Engineer: The target is CD47, and the site mixes charged and polar side chains with a few hydrophobic ones, spread over strands and loops. How does an antibody grip a surface that water already solvates well?

The target sequence is: QLLFNKTKSVEFTFGNDTVVIPCFVTNMEAQNTTEVYVKWKFKGRDIYTFDGALNKSTVPTDFSSAKIEVSQLLKGDASLKMDKSDAVSHTGNYTCEVTELTREGETIIELKYRVVSWFSPNEHHHHHH

The starting Fv is: VH: QVQLQESGPGLVKPSETLSLTCTVSGFSLSNRFWHWVRQAPGKGLEWLGVIHGDTRTYYNTPFTSRLTISVDTSKNQFSLKLSSVTAADTAVYYCARARFGAFDHWGQGTLVTVSS VL: EIVLTQSPDFQSVTPKEKVTITCRASQSVVNDLHWYQQKPDQSPKLLIKHTSTLMSGIPSRFSGSGSGTDFTLTINSLEAEDAATYYCQQGFSSLITFGQGTKLEIK

Structure prediction before any mutation:
């Protein structure tokens, strides 16, 4: 099976124009993206698919900004990127499913929205790094 | 509940092509790994190869020149062709599904004898 | 290619005894090591996936342990119906391999 550097959850605030949900495969063996398939799921539904054999990505209209960086895929980076407008209405558990050659793996990451307050200086209320 | 069943001729002549079909019920073939495994009489399990969906195949090294795995999505079936068979290809042939590296569903197996 | 070597090849065992079968991988498979039971004239049956996860419907007398290169299938208090051949299998590599098998018989 494919193995992941797992992240339990990520947060974003209204100050984040884009959101990245991490998915990092640690034992990628594919030498060409034609050997790779990536699927992101939310509430049992496919919200992003990359089919390497076809070199084709597919998204539904309510996730129209969803994408991965295919140039980073062979390094094991299948992270989902989307605009805040798609993220705000879609908090909860995401499943990253990756397949290559004869192997598959999946990981689940929770996307959380956090309201930032000026009176809570210990809160991390931004993606400024 | 996924069910797999092998079908095809039980006897194949030397130098000809062994052809088997696995019918899958209870699940779509799409986006899953569908395998062929064989077992010569009195011997261990030997992995032959896999198809993922309808587009990607990967074969065990000894079989790369003789093995073809294909899918017919309209019939929810995947198939094995092994060319230029000899008596060494006499075995029980299994189709199987793998998830996360493990074979969680197996067909009943079908014996194919290569007559010498 | 990852070679899986099982020990022993064959074992004759008295009912209610503890049975231990080992599987050694030629290189690390992390935890991607699985155990199958095969009775005569039957398909293999997945007992344990990912080293130690017992499949639904498998008796609790079966357990698996190990990591990396050294793995063990244990049957606590062997039953007569456990007479079978047992295989380990790795799915860590793109080239899937099985161990040579361990045949258990009842004395």

Analyst: It has to replace that water with well-matched contacts. All structures and binding effects here come from computation, not measurement. Numbering is sequential along each chain, and antibody residues are marked heavy or light.

Engineer: In the model, does heavy L29I tighten or loosen the complex?

Analyst: It loosens the modelled complex. Neither leucine nor isoleucine at this CDR-H1 position keeps a steady contact with CD47, so the contacts don't explain the loss.

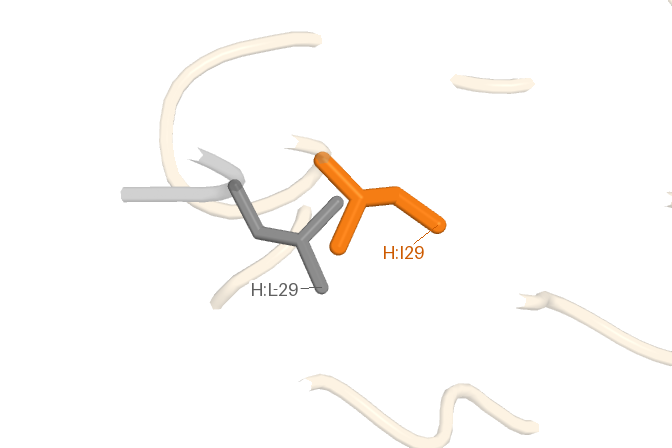
Heavy L29I, with no target residue near enough to draw; close-ups show the old side chain gray, the new one orange and target residues blue. These views use one predicted model apiece and draw its polar contacts as dashes; some don't hold up in repeat predictions, and the text doesn't count them.

Engineer: Could light G91E weaken the interaction?

Analyst: Yes, it is predicted to. Light Gly91 in CDR-L3 forms a backbone-to-backbone hydrogen bond with target Gln1, whereas the glutamate cannot be placed reliably. There may be too little room for a long, charged side chain.

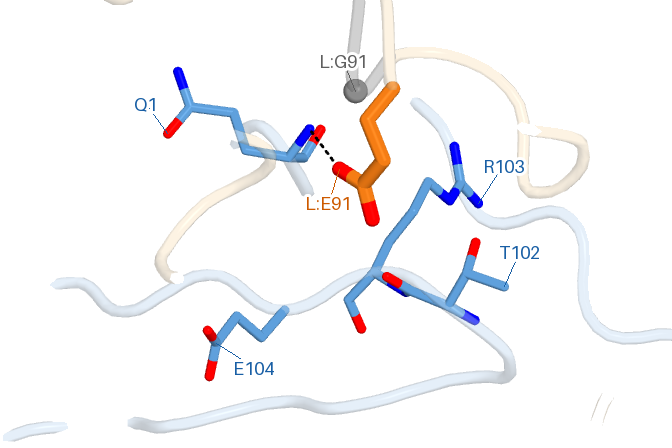
Light G91E with target Gln1, Thr102, Arg103 and Glu104.

Engineer: Which binds more tightly, the heavy T55V mutant or the best design so far?

Analyst: The mutant, by a large predicted margin, so it is carried forward. Heavy Thr55 in CDR-H2 has no stable contact, and valine only grazes target Ala53. However, heavy Arg56 gains a salt bridge with target Asp51 and packing against Tyr37, and heavy Tyr58 reaches target Leu101, while light Val30 and light His50 lose packing. Replacing a hydroxyl with a methyl may help by settling the loop.

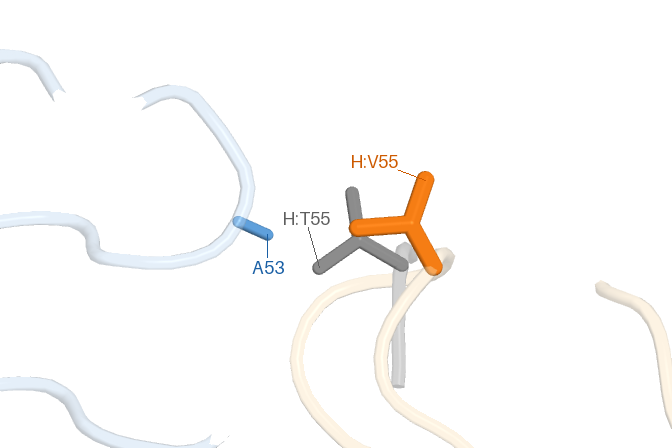
Heavy T55V with target Ala53.

Engineer: Should light F92L be avoided?

Analyst: Yes, predicted binding drops. Both residues at this CDR-L3 position lie against target Leu3 and hydrogen-bond to Arg103 through their backbone. Contacts shift elsewhere, including a lost hydrogen bond from light His50 to target Gln1, so the cost may be indirect.

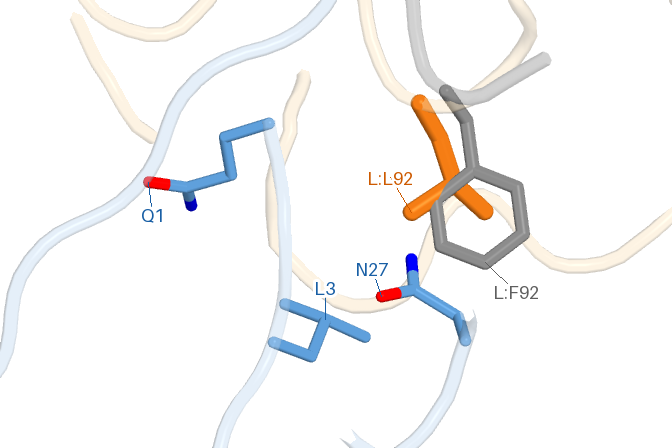
Light F92L with target Gln1, Leu3 and Asn27.

Engineer: If the light S94P mutant were built, would it beat the best design so far?

Analyst: It is expected to, and the substitution is kept. Light Ser94 in CDR-L3 hydrogen-bonds to target Glu29 and Thr102 and rests on Leu101. Proline gives up the bonds to Glu29, retains the other contacts, and adds packing against Glu29 and target Arg103. Its ring plausibly stiffens the loop while supplying nonpolar surface.

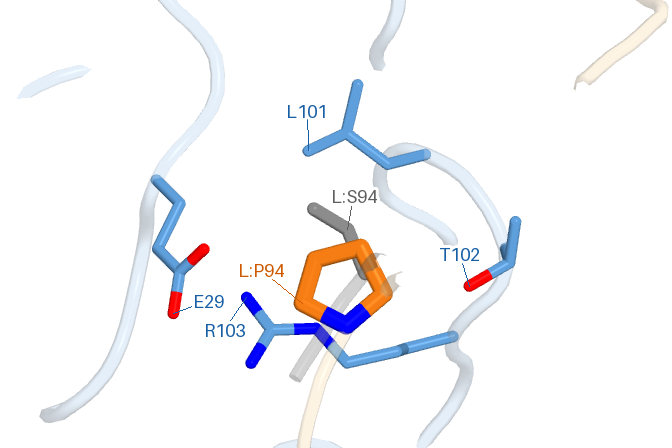
Light S94P with target Glu29, Leu101, Thr102 and Arg103.

Engineer: Does light H50Y tighten or loosen the complex?

Analyst: It loosens it in the model. Light His50 in CDR-L2 both presses against target Gln1 and hydrogen-bonds to it. Tyrosine keeps only the packing, perhaps because its polar tip extends too far, and light Asp32 stops packing against that glutamine.

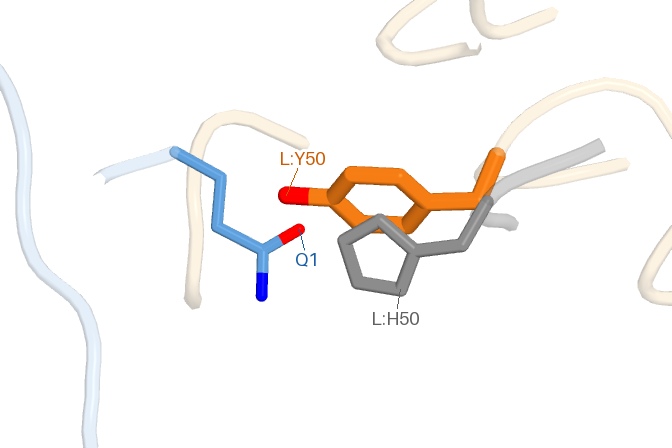
Light H50Y with target Gln1.

Engineer: Could heavy R56L weaken the interaction?

Analyst: Yes, the predicted loss is large. In this comparison heavy Arg56 in CDR-H2 only skims target Thr34 through Tyr37 and Thr99, and leucine has no dependable placement. Arginine's reach and charge may suit the nearby target acids, Glu35 and Asp51, though its contacts vary between models.

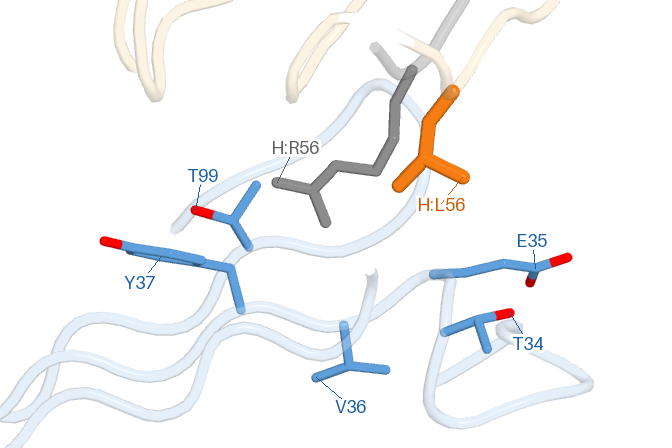
Heavy R56L with target Thr34, Glu35, Val36, Tyr37 and Thr99.

Engineer: Compare light D32M with the best design so far: which binds more tightly?

Analyst: The best design so far, by prediction. Light Asp32 in CDR-L1 sits against target Gln1 and hydrogen-bonds to its backbone. Methionine contacts Gln1 and target Leu3 but loses the bond, and the extra hydrophobic contact apparently cannot compensate.

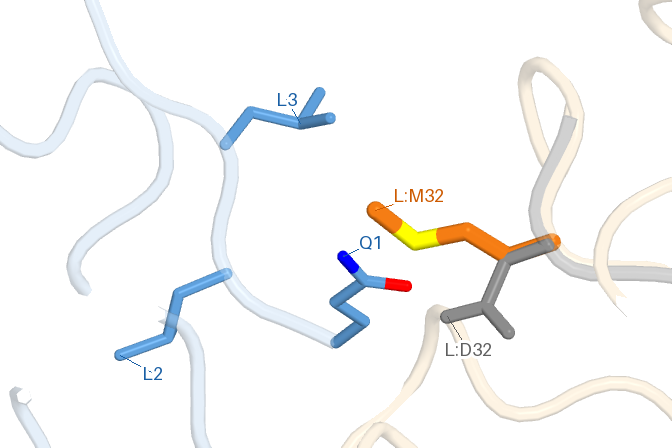
Light D32M with target Gln1, Leu2 and Leu3.

Engineer: Should heavy H52S be avoided?

Analyst: Yes, computed binding falls sharply. Heavy His52 in CDR-H2 leans on target Thr99, while serine makes no lasting contact. Despite some gains elsewhere, heavy Asn31, Trp47 and Tyr58 lose packing against target Tyr37, Thr102 and Leu101, respectively. The histidine ring may brace this whole patch.

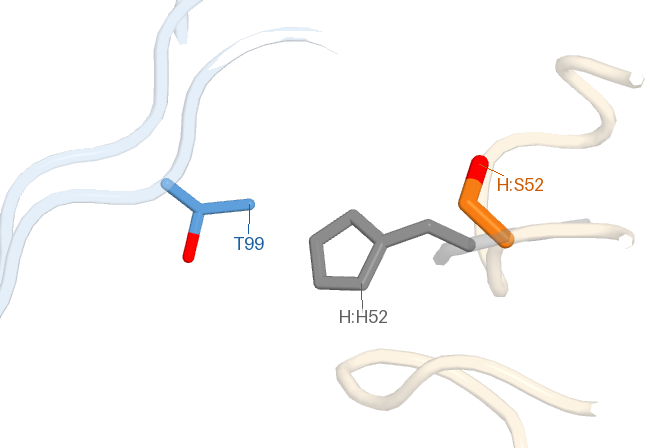
Heavy H52S with target Thr99.

Engineer: If built, would the light S93Y mutant beat the best design so far?

Analyst: Probably not; they are predicted to be about even, so serine stays. Light Ser93 in CDR-L3 brushes target Thr102 and Arg103. Tyrosine adds only a glancing contact with target Glu29, suggesting that its ring finds little to cover.

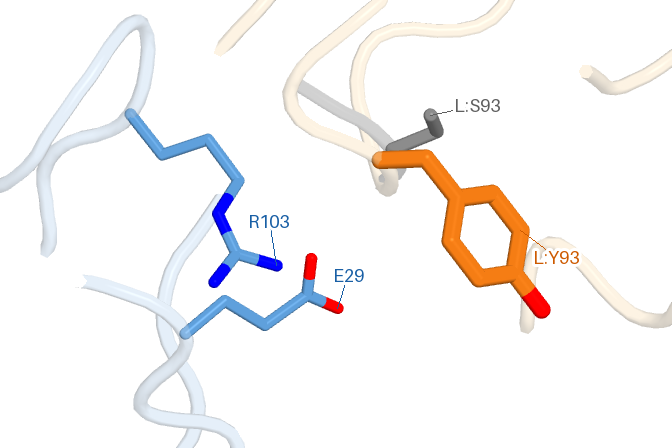
Light S93Y with target Glu29 and Arg103.

Engineer: Does light F92D tighten or loosen the modelled complex?

Analyst: The modelled complex loosens. Aspartate keeps the backbone hydrogen bond to target Arg103 but loses phenylalanine's contact with target Leu3, and light Pro94 stops packing against target Glu29 and Arg103. A carboxylate is a poor partner for leucine, but since light F92L also falls short, the ring's shape may matter too.

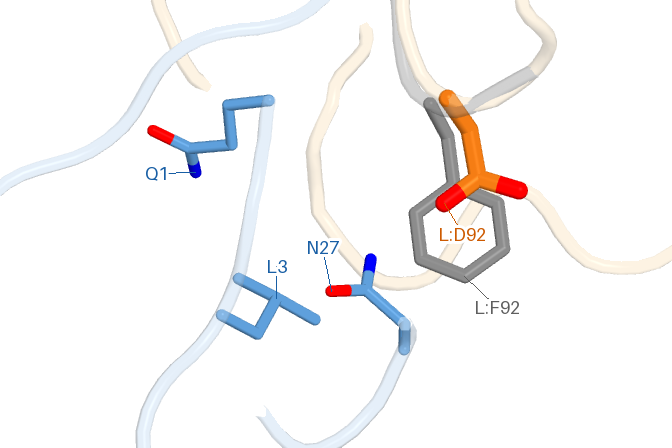
Light F92D with target Gln1, Leu3 and Asn27.

Engineer: Could heavy F33N weaken the interaction?

Analyst: Yes, weaker binding is expected. Heavy Phe33 in CDR-H1 lies across target Thr99, Thr102, Arg103 and Glu104, a patch that asparagine hardly reaches. A small amide probably covers the nonpolar parts of these residues poorly.

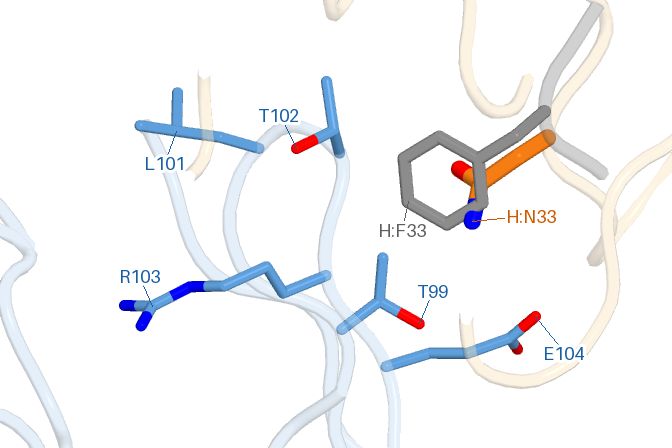
Heavy F33N with target Thr99 and Leu101 through Glu104.

Engineer: Which binds more tightly, heavy F33L or the best design so far?

Analyst: The mutant is predicted to, so it is carried forward. Leucine keeps the packing against target Thr99, Thr102 and Glu104 and drops that with Arg103. No new contact explains the gain. Taken with the asparagine result, it suggests a hydrophobic spot that accommodates leucine more comfortably than a ring.

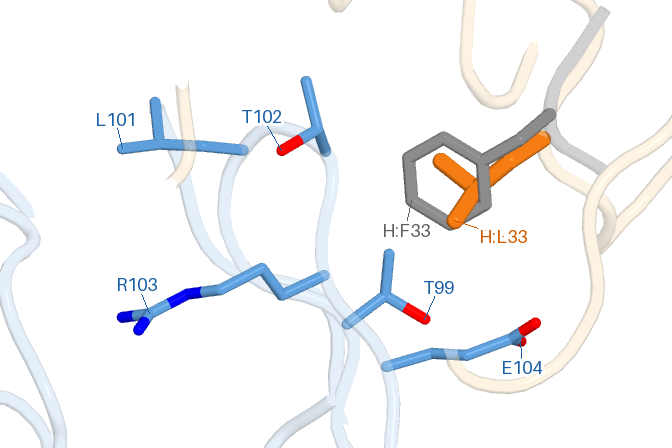
Heavy F33L with target Thr99 and Leu101 through Glu104.

Engineer: Should heavy Y58Q be avoided?

Analyst: Yes, predicted binding drops steeply. Both residues at this CDR-H2 position contact target Leu101 and Thr102, so the direct partners don't explain it. Among other shifts, light Pro94 loses target Leu101, and heavy Arg32 approaches the like-charged target Lys39. The broad ring may seat the target loop better than a flexible amide does.

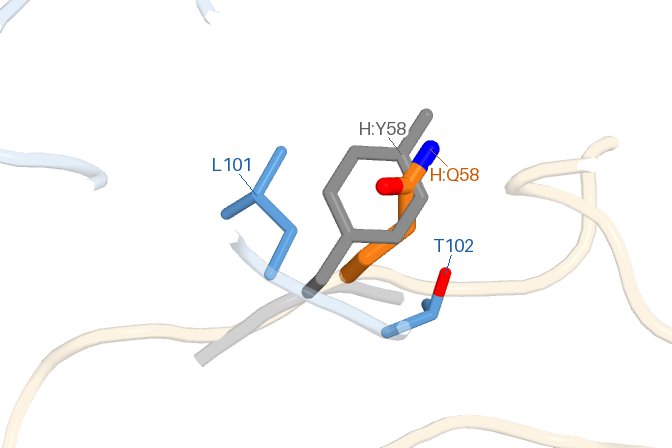
Heavy Y58Q with target Leu101 and Thr102.

Engineer: Assuming the heavy R99Y mutant were built, would it beat the best design so far?

Analyst: Probably not; it is expected to fall short. Heavy Arg99 in CDR-H3 lies along target Glu104 and forms a salt bridge with it, while neutral tyrosine merely grazes it. The lost charge pair is the likely cause, though heavy Asn31 also loses its hold on target Tyr37.

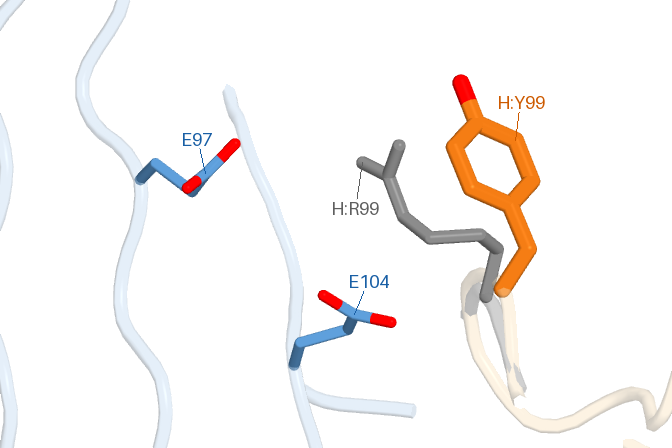
Heavy R99Y with target Glu97 and Glu104.

Engineer: Does light S93L tighten or loosen the complex?

Analyst: Neither; modelled binding is about the same, and serine stays. Both residues only skirt target Thr102 and Arg103. As with tyrosine, added bulk seems to find no useful surface.

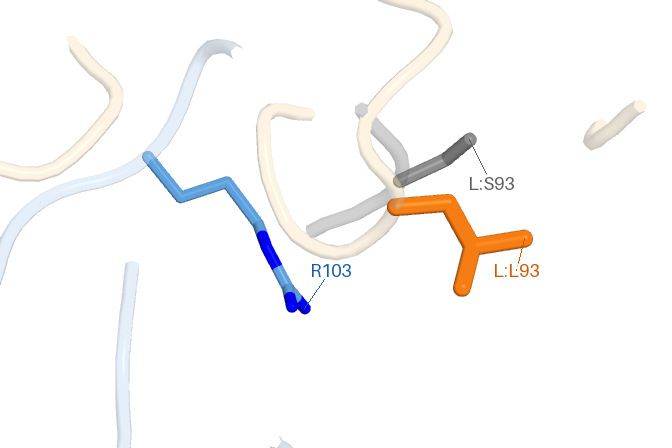
Light S93L with target Arg103.

Engineer: Could heavy F100L weaken the interaction?

Analyst: Unlikely; predicted binding stays similar, and phenylalanine is retained. Both residues at this CDR-H3 position make a backbone hydrogen bond to target Glu104 and cover Glu104 and Gly105. Leucine trades target Glu106 for Gln1, so the aromatic ring appears dispensable.

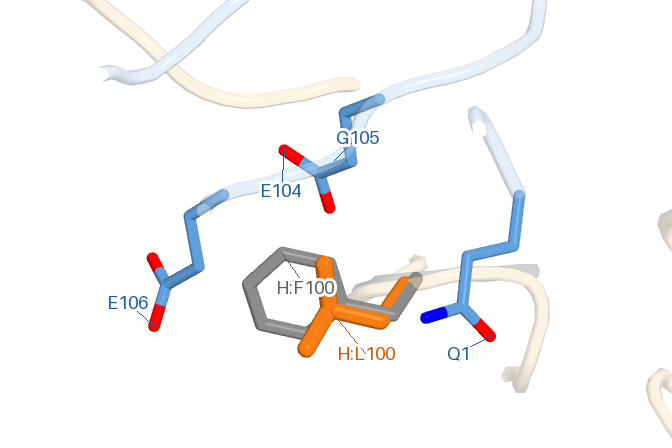
Heavy F100L with target Gln1, Glu104, Gly105 and Glu106.

Engineer: Which design is best overall?

Analyst: The one combining heavy T55V, light S94P and heavy F33L. It is predicted to bind far better than the start, with a confidently modelled interface.

Its sequence is: VH: QVQLQESGPGLVKPSETLSLTCTVSGFSLSNRLWHWVRQAPGKGLEWLGVIHGDVRTYYNTPFTSRLTISVDTSKNQFSLKLSSVTAADTAVYYCARARFGAFDHWGQGTLVTVSS VL: EIVLTQSPDFQSVTPKEKVTITCRASQSVVNDLHWYQQKPDQSPKLLIKHTSTLMSGIPSRFSGSGSGTDFTLTINSLEAEDAATYYCQQGFSPLITFGQGTKLEIK

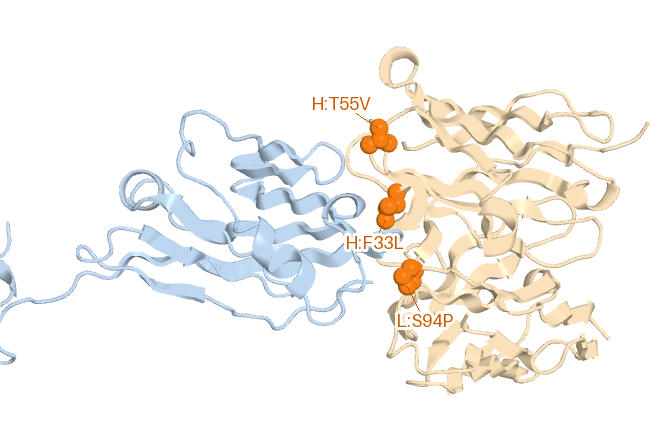
The final complex, with CD47 pale blue, the antibody pale orange and side chains that differ from the start as orange spheres.

Engineer: What does CD47 want from a binder?

Analyst: The predictions favor close packing around target Thr99 through Glu104, supplied by aliphatic heavy Leu33 and the rings of heavy His52, heavy Tyr58 and light Pro94. They favor positive charge beside the target's acids, with heavy Arg99 at Glu104 and heavy Arg56 near Asp51, and a nonpolar heavy Val55 next door. At target Gln1 they favor hydrogen bonds from light Asp32, light His50 and the backbone of light Gly91, with aromatic light Phe92 alongside.

Light position 93 tolerates tyrosine or leucine, and heavy position 100 tolerates leucine. The predictions argue against glutamate at light 91, isoleucine at heavy 29, a small polar residue at heavy 33, and trading the bonds to target Gln1 or Glu104 for bulk. Above all, they favor preserving heavy His52, Arg56 and Tyr58, where the substitutions tried cost the most.